# Shaping a minibinder for a family 28 glycosyl transferase domain protein

The target is a glycosyl transferase family 28 C-terminal domain-containing protein, and the sequence here may represent just one domain of it. Its binding site is almost entirely helical, with hydrophobic and charged residues side by side.

Target sequence: MLVVVGTDKHPFNRLMDWIEGWYAGRAEPPTVVVQHGSSRVPDVPGATAFLGHAELGGAMAGARIVVSHGGPATIAEARAAGRLPIVVARDPEYGEHVDEHQMRYTARLATAGEIRLCRSAEEFHRALDEGLAAPAAFQIDQAAEQDRFAAREQAAARVGRIVEELVRTADRRRGVR

The binder is a 76-residue miniprotein that meets this site through helix 1, helix 4 and the loop leading into helix 4.

Starting binder sequence: MNLSPEFLEKLRMAQKEYIEVYREFGDDELAEKVAKMSDEEFNEYLMAVLSNPKSGDSDNPDVLAFFEELRKFLGL

A model of the two together, with the target as the first chain:
């Protein structure tokens, strides 16, 4: 099981409370990796502040259950790894984000069946227990998601190369004479 | 600010690619908004969107994921 909160400077302590409470309540808890970022360290084995890109990719590929914050890139990565992520959106009312953007974004994805959105500790614990009992419920067809992910990466690379040229063109104008 | 012909050429190429990306991912309203921008308007839009994707005003999941991938590509 992998839990990621992303790299946002705002703490996501509510999710740490929820995963810690769930873990403590199990007689035989599974192996859990928690990337807690700027959040408090949860009382679970395998907590770490940060994962490098390669480590995160490996953890996504190896985890049967992925728990994510409402970050669009993290959700897309989990889905491309063939996982339906269990998602808890950061909420500005708890100081977890600057605005309600994650909440609106994840509500749309949940309606489309693209994530399992959890709005309470009870929903979160139920989703984790369901995922351990029946992991296949949290697996999706990778082929379509890999194509969709590749299309976004290709678009980002196309635009990124042009933006880099824009910056170089502006710098040449400043740096010449 | 006087923008060089070379810079304006690259800026218009970037504008075309943004329009194509928005249409590819089904945000035709945003594509049309960008298509109507002058060179100066698009230059300001581009700087705002690269710094803060929320200022791009899209709720489209694929567009939002595209902006995160773009920032990763650029090292932002």
């Amino acid at each position: 099981m992998l839990v990621v909160v992303g790299t946002d400077k705002h703490p996501f302590n509510r999710l740490m409370d929820w995963i810690e409470g769930w873990y403590a309540g199990r007689a035989e808890p599974p192996t859990v990796v928690v990337q807690h970022g700027s959040s408090r360290v949860p009382d679970v084995p395998g907590a770490t502040a940060f994962l490098g890109h390669a480590e995160l990719g490996g953890a996504m590929a190896g985890a049967r259950i992925v728990v994510s914050h409402g970050g669009p890139a993290t959700i897309a990565e989990a889905r491309a790894a063939g996982r339906l992520p269990i998602v808890v959106a950061r909420d500005p009312e708890y100081g977890e984000h600057v605005d309600e953007h994650q909440m609106r974004y994840t509500a749309r994805l949940a309606t489309a069946g693209e994530i399992r959105l959890c709005r309470s500790a009870e929903e979160f614990h139920r989703a984790l227990d369901e995922g351990l009992a029946a992991p296949a419920a949290f697996q999706i067809d990778q082929a379509a998601e890999q194509d969709r992910f590749a299309a976004r990466e290709q678009a980002a690379a196309r635009v990124g190369r042009i933006v880099e040229e824009l910056v170089r063109t502006a710098d040449r104008r400043r740096g010449v004479r | 600010m006087n923008l060089s012909p070379e810079f304006l050429e690259k800026l218009r190429m970037a504008q075309k690619e943004y329009i194509e990306v928005y249409r590819e991912f089904g945000d035709d309203e945003l594509a049309e908004k960008v298509a109507k921008m002058s060179d100066e308007e698009f230059n300001e839009y581009l700087m705002a969107v690269l710094s803060n994707p929320k200022s791009g005003d899209s709720d489209n999941p694929d567009v939002l994921a595209f902006f995160e991938e773009l920032r990763k590509f650029l090292g932002l």

Nothing here is measured in an assay: every structure and every effect on binding is a model's prediction. Each step mutates the reference, meaning the best design so far, and is compared with it.

## Helices 1 and 4 along the target helix

Step 1 looks at phenylalanine 7 to glutamate, which is predicted to enhance binding greatly. In binder helix 1, Phe7 rests against target Leu166, Thr169 and Ala170. Glutamate keeps those neighbours and also reaches target Arg173, forming a salt bridge. Its methylene groups can still pack while its carboxylate pairs with a charge, which probably explains the gain. This variant becomes the reference.

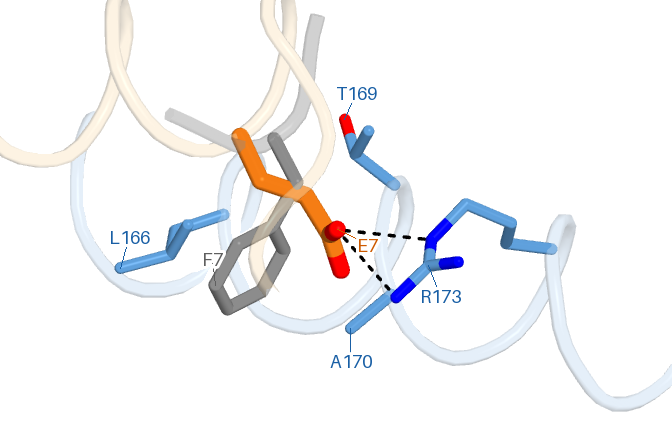
Phenylalanine 7 to glutamate, with the old side chain in gray, the new one in orange, and target Leu166, Thr169, Ala170 and Arg173 in blue. In every panel, a dashed line is a polar contact in that particular model; only those that persist from model to model count as bonds in the text.

Once step 2 changes leucine 70 to methionine and phenylalanine 73 to arginine, the modelled interaction is undermined. Both sit in binder helix 4. Met70 keeps leucine's contacts with target Ala156 and Val159 and adds Gly160 and Val163. Arg73 retains target Ala157 and picks up Ala156, but leaves Gly160, Arg161 and Glu164, which the ring covers. This step alone cannot divide the blame, and neither mutation is kept.

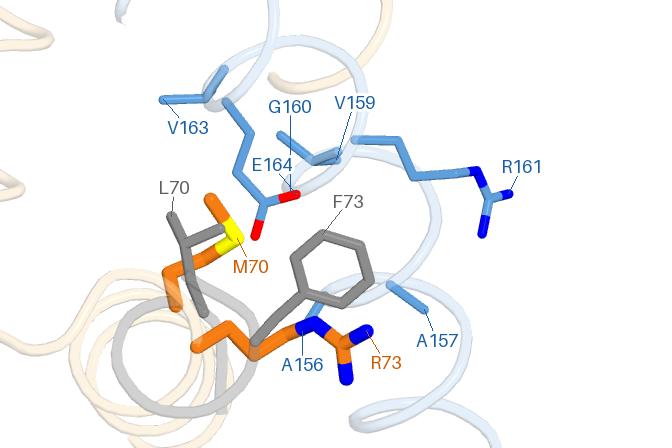
Leucine 70 to methionine and phenylalanine 73 to arginine, beside target residues from Ala156 to Glu164.

Step 3 changes glutamate 68 to leucine and leucine 70 to tryptophan. The predicted hold on the target is far looser. Binder position 68 touches target Pro72 either way. Trp70 adds target Val163 to Ala156 and Val159, and binder Leu50 gains that valine while binder Leu74 loses it. The bulky indole may disturb the packing, though losing the carboxylate at 68 could also matter. The reference stands.

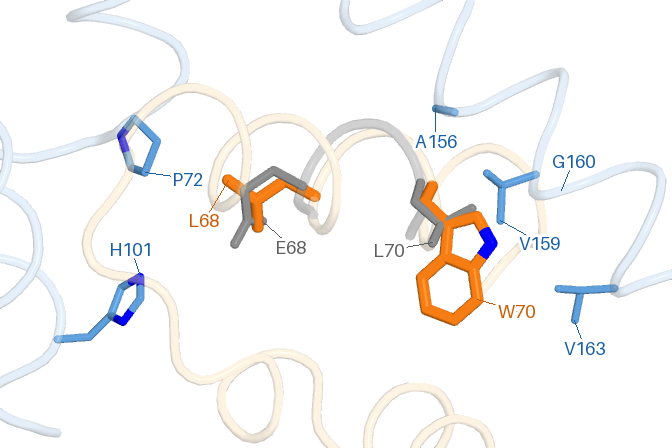
Glutamate 68 to leucine and leucine 70 to tryptophan, with target Pro72, His101, Ala156, Val159 and Val163.

Step 4 examines glutamate 17 to glutamine, and the prediction is sharply reduced binding. In binder helix 1, Glu17 lies against target Arg158, Val159 and Ile162 and forms a salt bridge with the arginine. The variant cannot be placed reliably, so its contacts are unknown. Glutamine has nearly the same shape, which points to the missing charge as the cause. Glu17 stays.

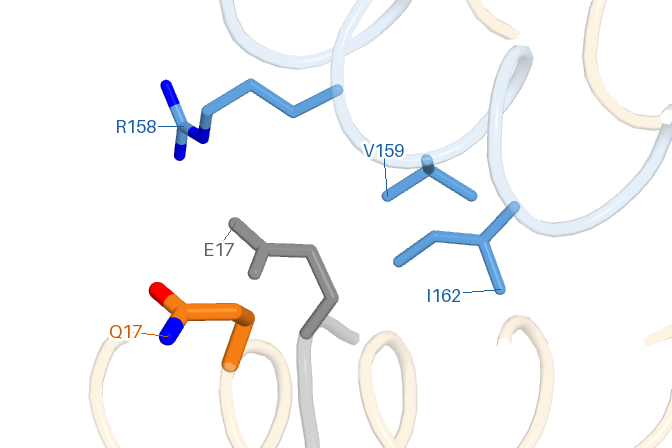
Glutamate 17 to glutamine, overlaid on the reference pose beside target Arg158, Val159 and Ile162.

With phenylalanine 73 to arginine made alone in step 5, the computed interaction is about preserved. Arg73 again trades target Gly160, Arg161 and Glu164 for Ala156 while keeping Ala157. Since this costs little, the loss in step 2 probably comes from Met70, alone or in combination. The reference keeps Phe73.

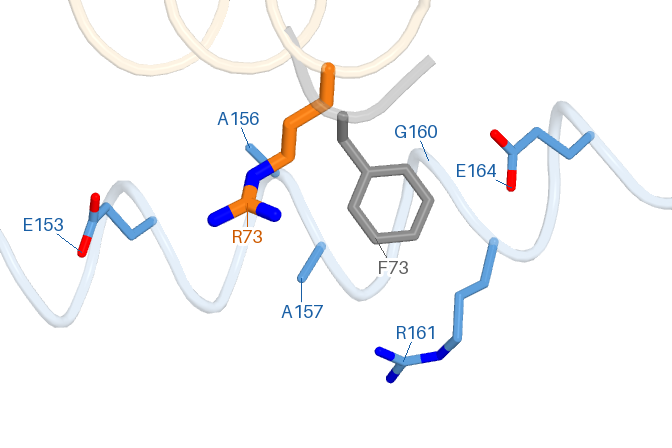
Phenylalanine 73 to arginine, with target Ala156, Ala157, Gly160, Arg161 and Glu164.

## Acidic side chains on the binder's helices

The mutations in step 6 are aspartate 62 to threonine and glutamate 69 to alanine. The expected hold is looser. In binder helix 4, Asp62 forms salt bridges with target Arg148 and Arg152, whereas threonine only rests against Arg152. Ala69 removes a negative charge from beside target Glu153 but scarcely reaches the surface. The lost salt bridges plausibly outweigh any relief from repulsion, although the mutations are not separated here. Both are dropped.

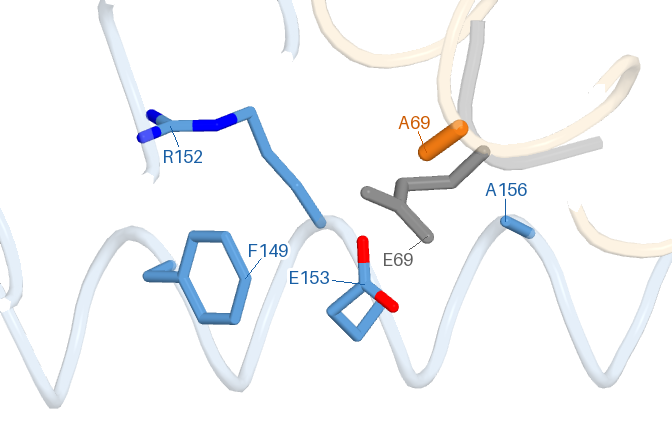
Glutamate 69 to alanine, with target Phe149, Arg152, Glu153 and Ala156.

Step 7 looks at glutamate 7 to tryptophan, which is predicted to reduce binding greatly. No dependable pose emerges. An indole cannot replace the salt bridge to target Arg173, and it may fit poorly beside target Leu166 and Ala170. The reference is unchanged.

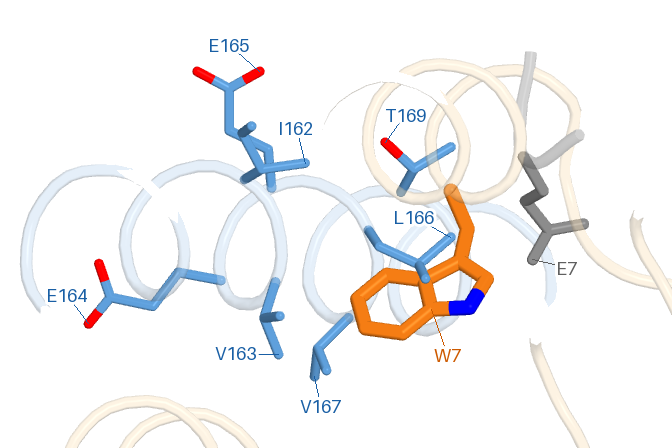
Glutamate 7 to tryptophan, overlaid on the reference pose near target Ile162 through Val167 and Thr169.

Once step 8 changes glutamate 7 to asparagine, the modelled interaction is weakened. The shorter, neutral side chain touches only target Leu166, giving up Thr169, Ala170 and the salt bridge to Arg173. Polarity alone seems insufficient without reach and charge, and Glu7 is retained.

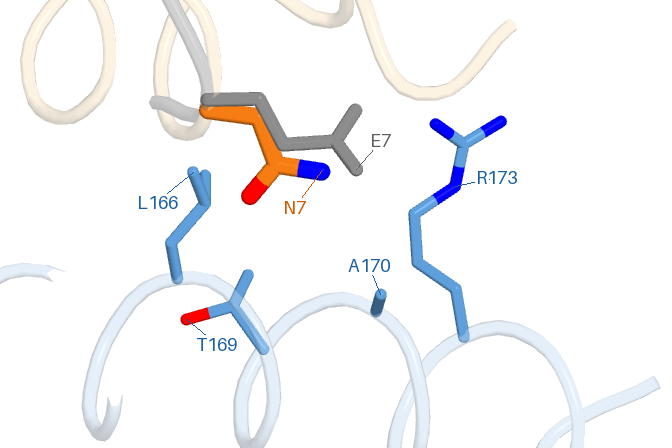
Glutamate 7 to asparagine, with target Leu166, Thr169, Ala170 and Arg173.

Step 9 changes glutamate 7 to arginine and phenylalanine 25 to histidine. The predicted hold is much looser, and the pose is too uncertain to read. Arg7 would put a positive charge near target Arg173, while His25 would put a more polar ring against target Ala151, Arg152 and Ala155. Either could do harm, and neither is carried forward.

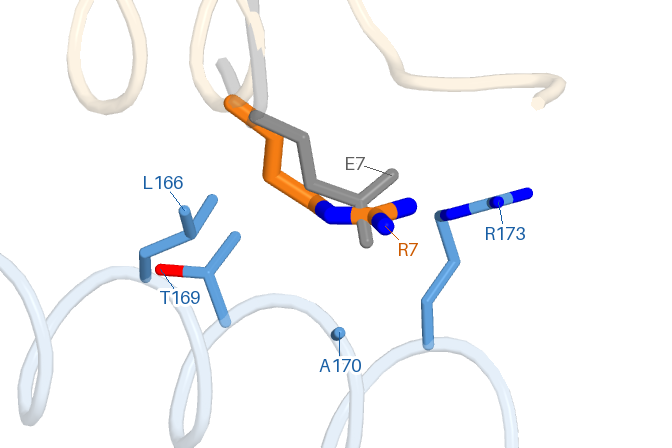
Glutamate 7 to arginine, overlaid on the reference pose beside target Leu166, Thr169, Ala170 and Arg173.

## The target surface from Arg148 to Val163

Step 10 examines leucine 70 to tyrosine, and computed binding falls steeply. Tyr70 keeps target Ala156 and Val159 and adds Gly160. As with tryptophan, binder Leu74 loses target Val163 while binder Leu50 gains it. Methionine, tryptophan and tyrosine all touch more of the target, yet all appear in poorer designs, suggesting that compact, branched leucine fits this space better. Leu70 stays.

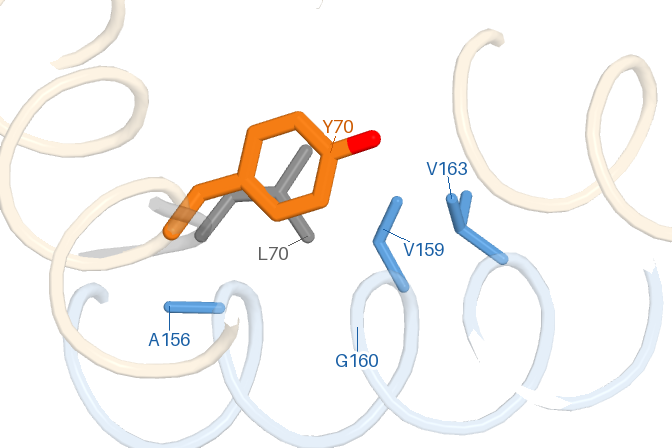
Leucine 70 to tyrosine, with target Ala156, Val159, Gly160 and Val163.

With aspartate 62 to tyrosine in step 11, the predicted interaction is undermined. The ring leans on target Arg148, but the salt bridges to Arg148 and Arg152 disappear. As with threonine, neutral packing appears to be a poor substitute for a carboxylate between arginines. The reference keeps Asp62.

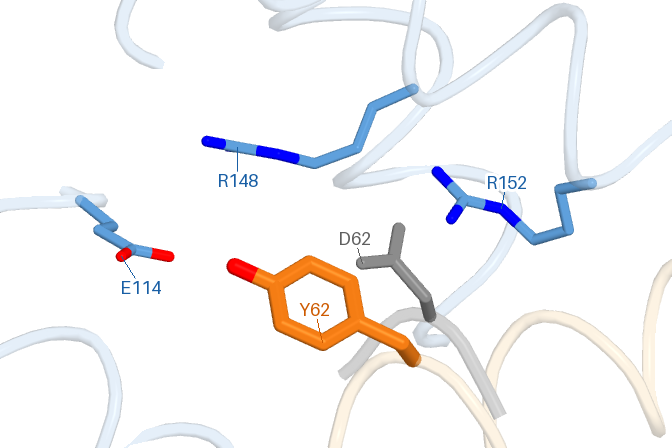
Aspartate 62 to tyrosine, with target Glu114, Arg148 and Arg152.

The mutation in step 12 is phenylalanine 25 to tryptophan. The modelled hold is looser. This larger ring on binder helix 1 keeps target Ala151 and Arg152 but exchanges Ala155 for Arg148. Binder Val21 also loses target Ala155, and binder Glu17 loses packing against target Arg158 and Val159. The extra bulk may nudge the helix out of place, and the mutation is dropped.

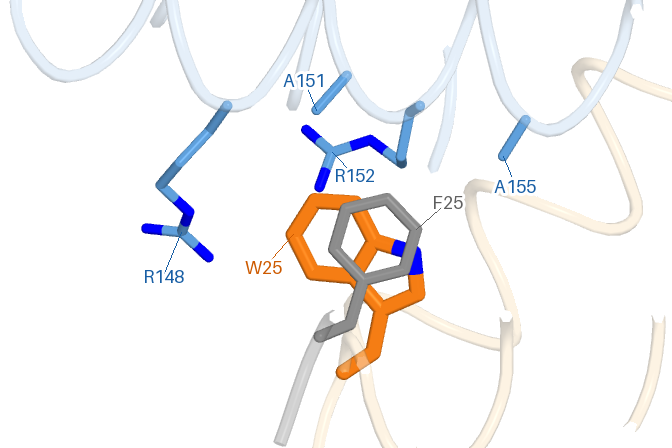
Phenylalanine 25 to tryptophan, with target Arg148, Ala151, Arg152 and Ala155.

Step 13 looks at alanine 65 to valine, which is predicted to do essentially nothing to binding. In binder helix 4, valine keeps target Arg152 and adds Pro72 and Ala76. Other contacts come and go: binder Glu68 gains a hydrogen bond to the backbone of target Ala73, while binder Ser58 loses its backbone bond to target Arg108. These shifts may cancel, and Ala65 remains.

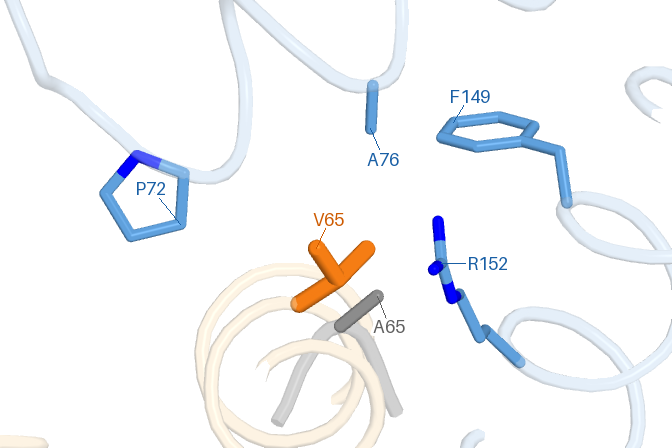
Alanine 65 to valine, with target Pro72, Ala76, Phe149 and Arg152.

## The binder's loop and the face of helix 1

Once step 14 changes lysine 10 to glutamine and lysine 54 to glutamate, the computed interaction is strengthened. In helix 1, Gln10 keeps target Glu165 and Leu166 and adds a hydrogen bond to Thr169. In the loop, Lys54 sits against the like charge of target Arg104, and Glu54 turns that encounter into a salt bridge. Either could account for the gain, and both enter the new reference.

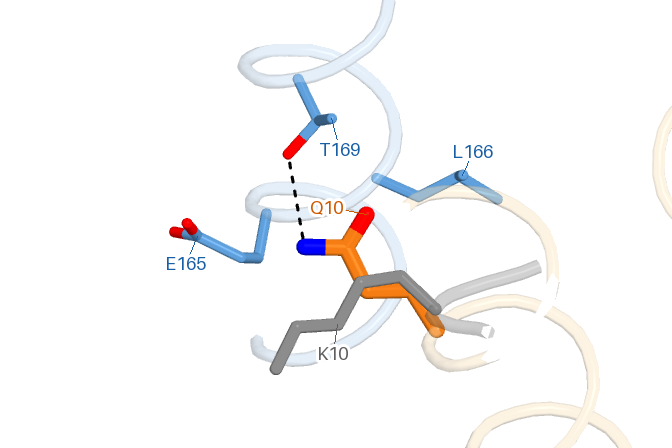
Lysine 10 to glutamine, with target Glu165, Leu166 and Thr169.

Step 15 changes asparagine 43 to alanine and glutamate 54 to tyrosine. The expected hold is far looser. Position 43, in binder helix 3, has no lasting contact with the target in either form. Tyr54 gives up the salt bridge to target Arg104 without finding a stable partner, the binder shifts, and its Leu64 leaves target Arg108. The loop is the visible suspect, but an indirect effect of Ala43 cannot be excluded. Neither is kept.

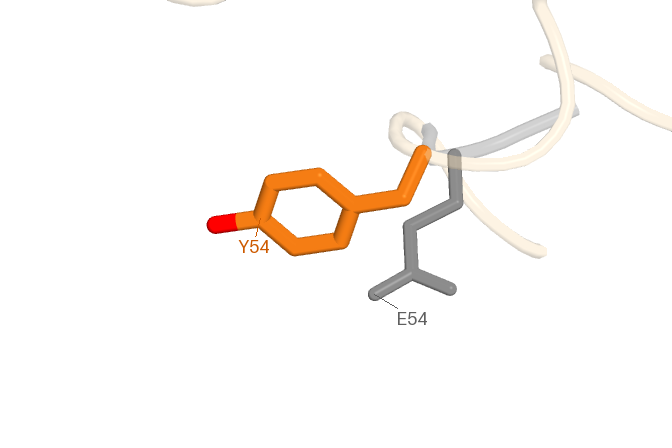
Glutamate 54 to tyrosine, with the old binder overlaid on the new pose and no target residue near enough to draw.

Step 16 examines phenylalanine 25 to tyrosine, and the prediction is reduced binding. Tyr25 only grazes target Ala151, Arg152 and Ala155, where phenylalanine packs. Binder Val21 loses target Ala155, and binder Glu24 loses a salt bridge to target Arg158. Together with tryptophan, this suggests little room for anything larger than a phenyl ring. Phe25 stays.

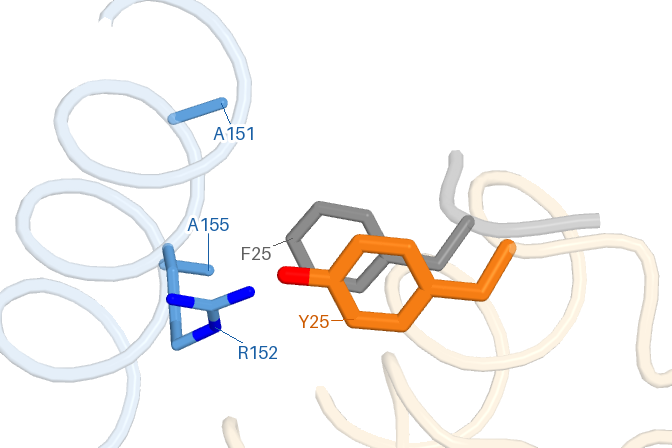
Phenylalanine 25 to tyrosine, with target Ala151, Arg152 and Ala155.

With glutamine 10 to leucine and tyrosine 18 to phenylalanine in step 17, the modelled interaction is roughly preserved. Leu10 still meets target Glu165 and Leu166 but loses Thr169 and its hydrogen bond. Farther along helix 1, Phe18 touches target Val159 just as tyrosine does. Both effects may be small, or they may offset each other. The reference is unchanged.

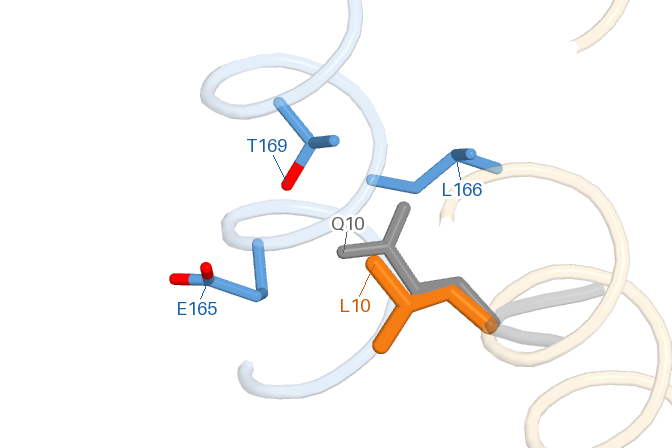
Glutamine 10 to leucine, with target Glu165, Leu166 and Thr169.

The mutations in step 18 are tyrosine 18 to phenylalanine and glutamate 54 to leucine. The predicted hold is tighter. Phe18 again keeps target Val159. Leu54 gives up the salt bridge but nestles among target His101, Arg104, Tyr105 and Arg108, with a backbone hydrogen bond to Arg108. Aromatic rings and arginine stems offer nonpolar surface, so this packing is a plausible explanation, though neither mutation is tested alone. Both are carried forward.

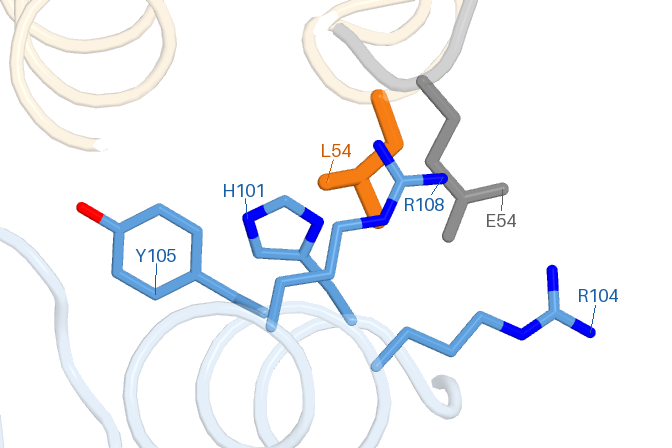
Glutamate 54 to leucine, with target His101, Arg104, Tyr105 and Arg108.

## The whole interface

The step 18 design is the best overall, with predicted binding far better than that of the start. It differs from the start by Glu7, Gln10, Phe18 and Leu54, and its interface is modelled with confidence.

Final binder sequence: MNLSPEELEQLRMAQKEFIEVYREFGDDELAEKVAKMSDEEFNEYLMAVLSNPLSGDSDNPDVLAFFEELRKFLGL

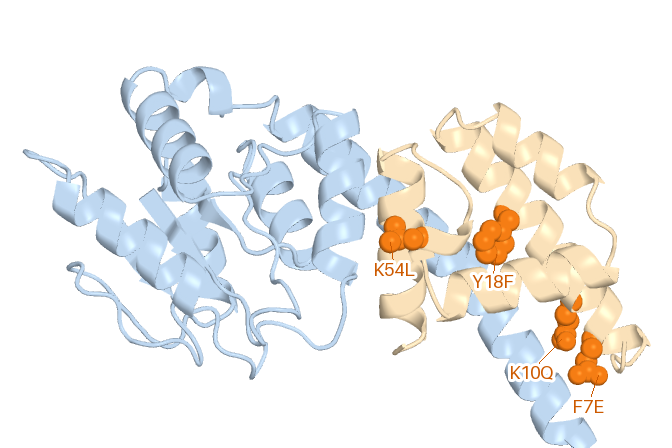
The final complex, with the target in pale blue, the binder in pale orange and the side chains that differ from the start as orange spheres.

The predictions favor acidic side chains facing this target's arginines. Binder Glu7 pairs with target Arg173 and Arg174, binder Glu17 with target Arg158, and binder Asp62 with target Arg148 and Arg152. They also favor closely fitted hydrophobic residues: binder Phe25 over target Ala151 and Ala155, and binder Leu70 against target Val159. At binder position 54, the best design packs leucine into the patch around target Arg104, while glutamate appears in the preceding reference.

The binder seems more tolerant of valine at 65, arginine at 73, and leucine at 10 together with phenylalanine at 18. What the predictions advise against is removing the negative charge at 7, 17 or 62, enlarging the ring at 25, or putting a longer or aromatic side chain at 70.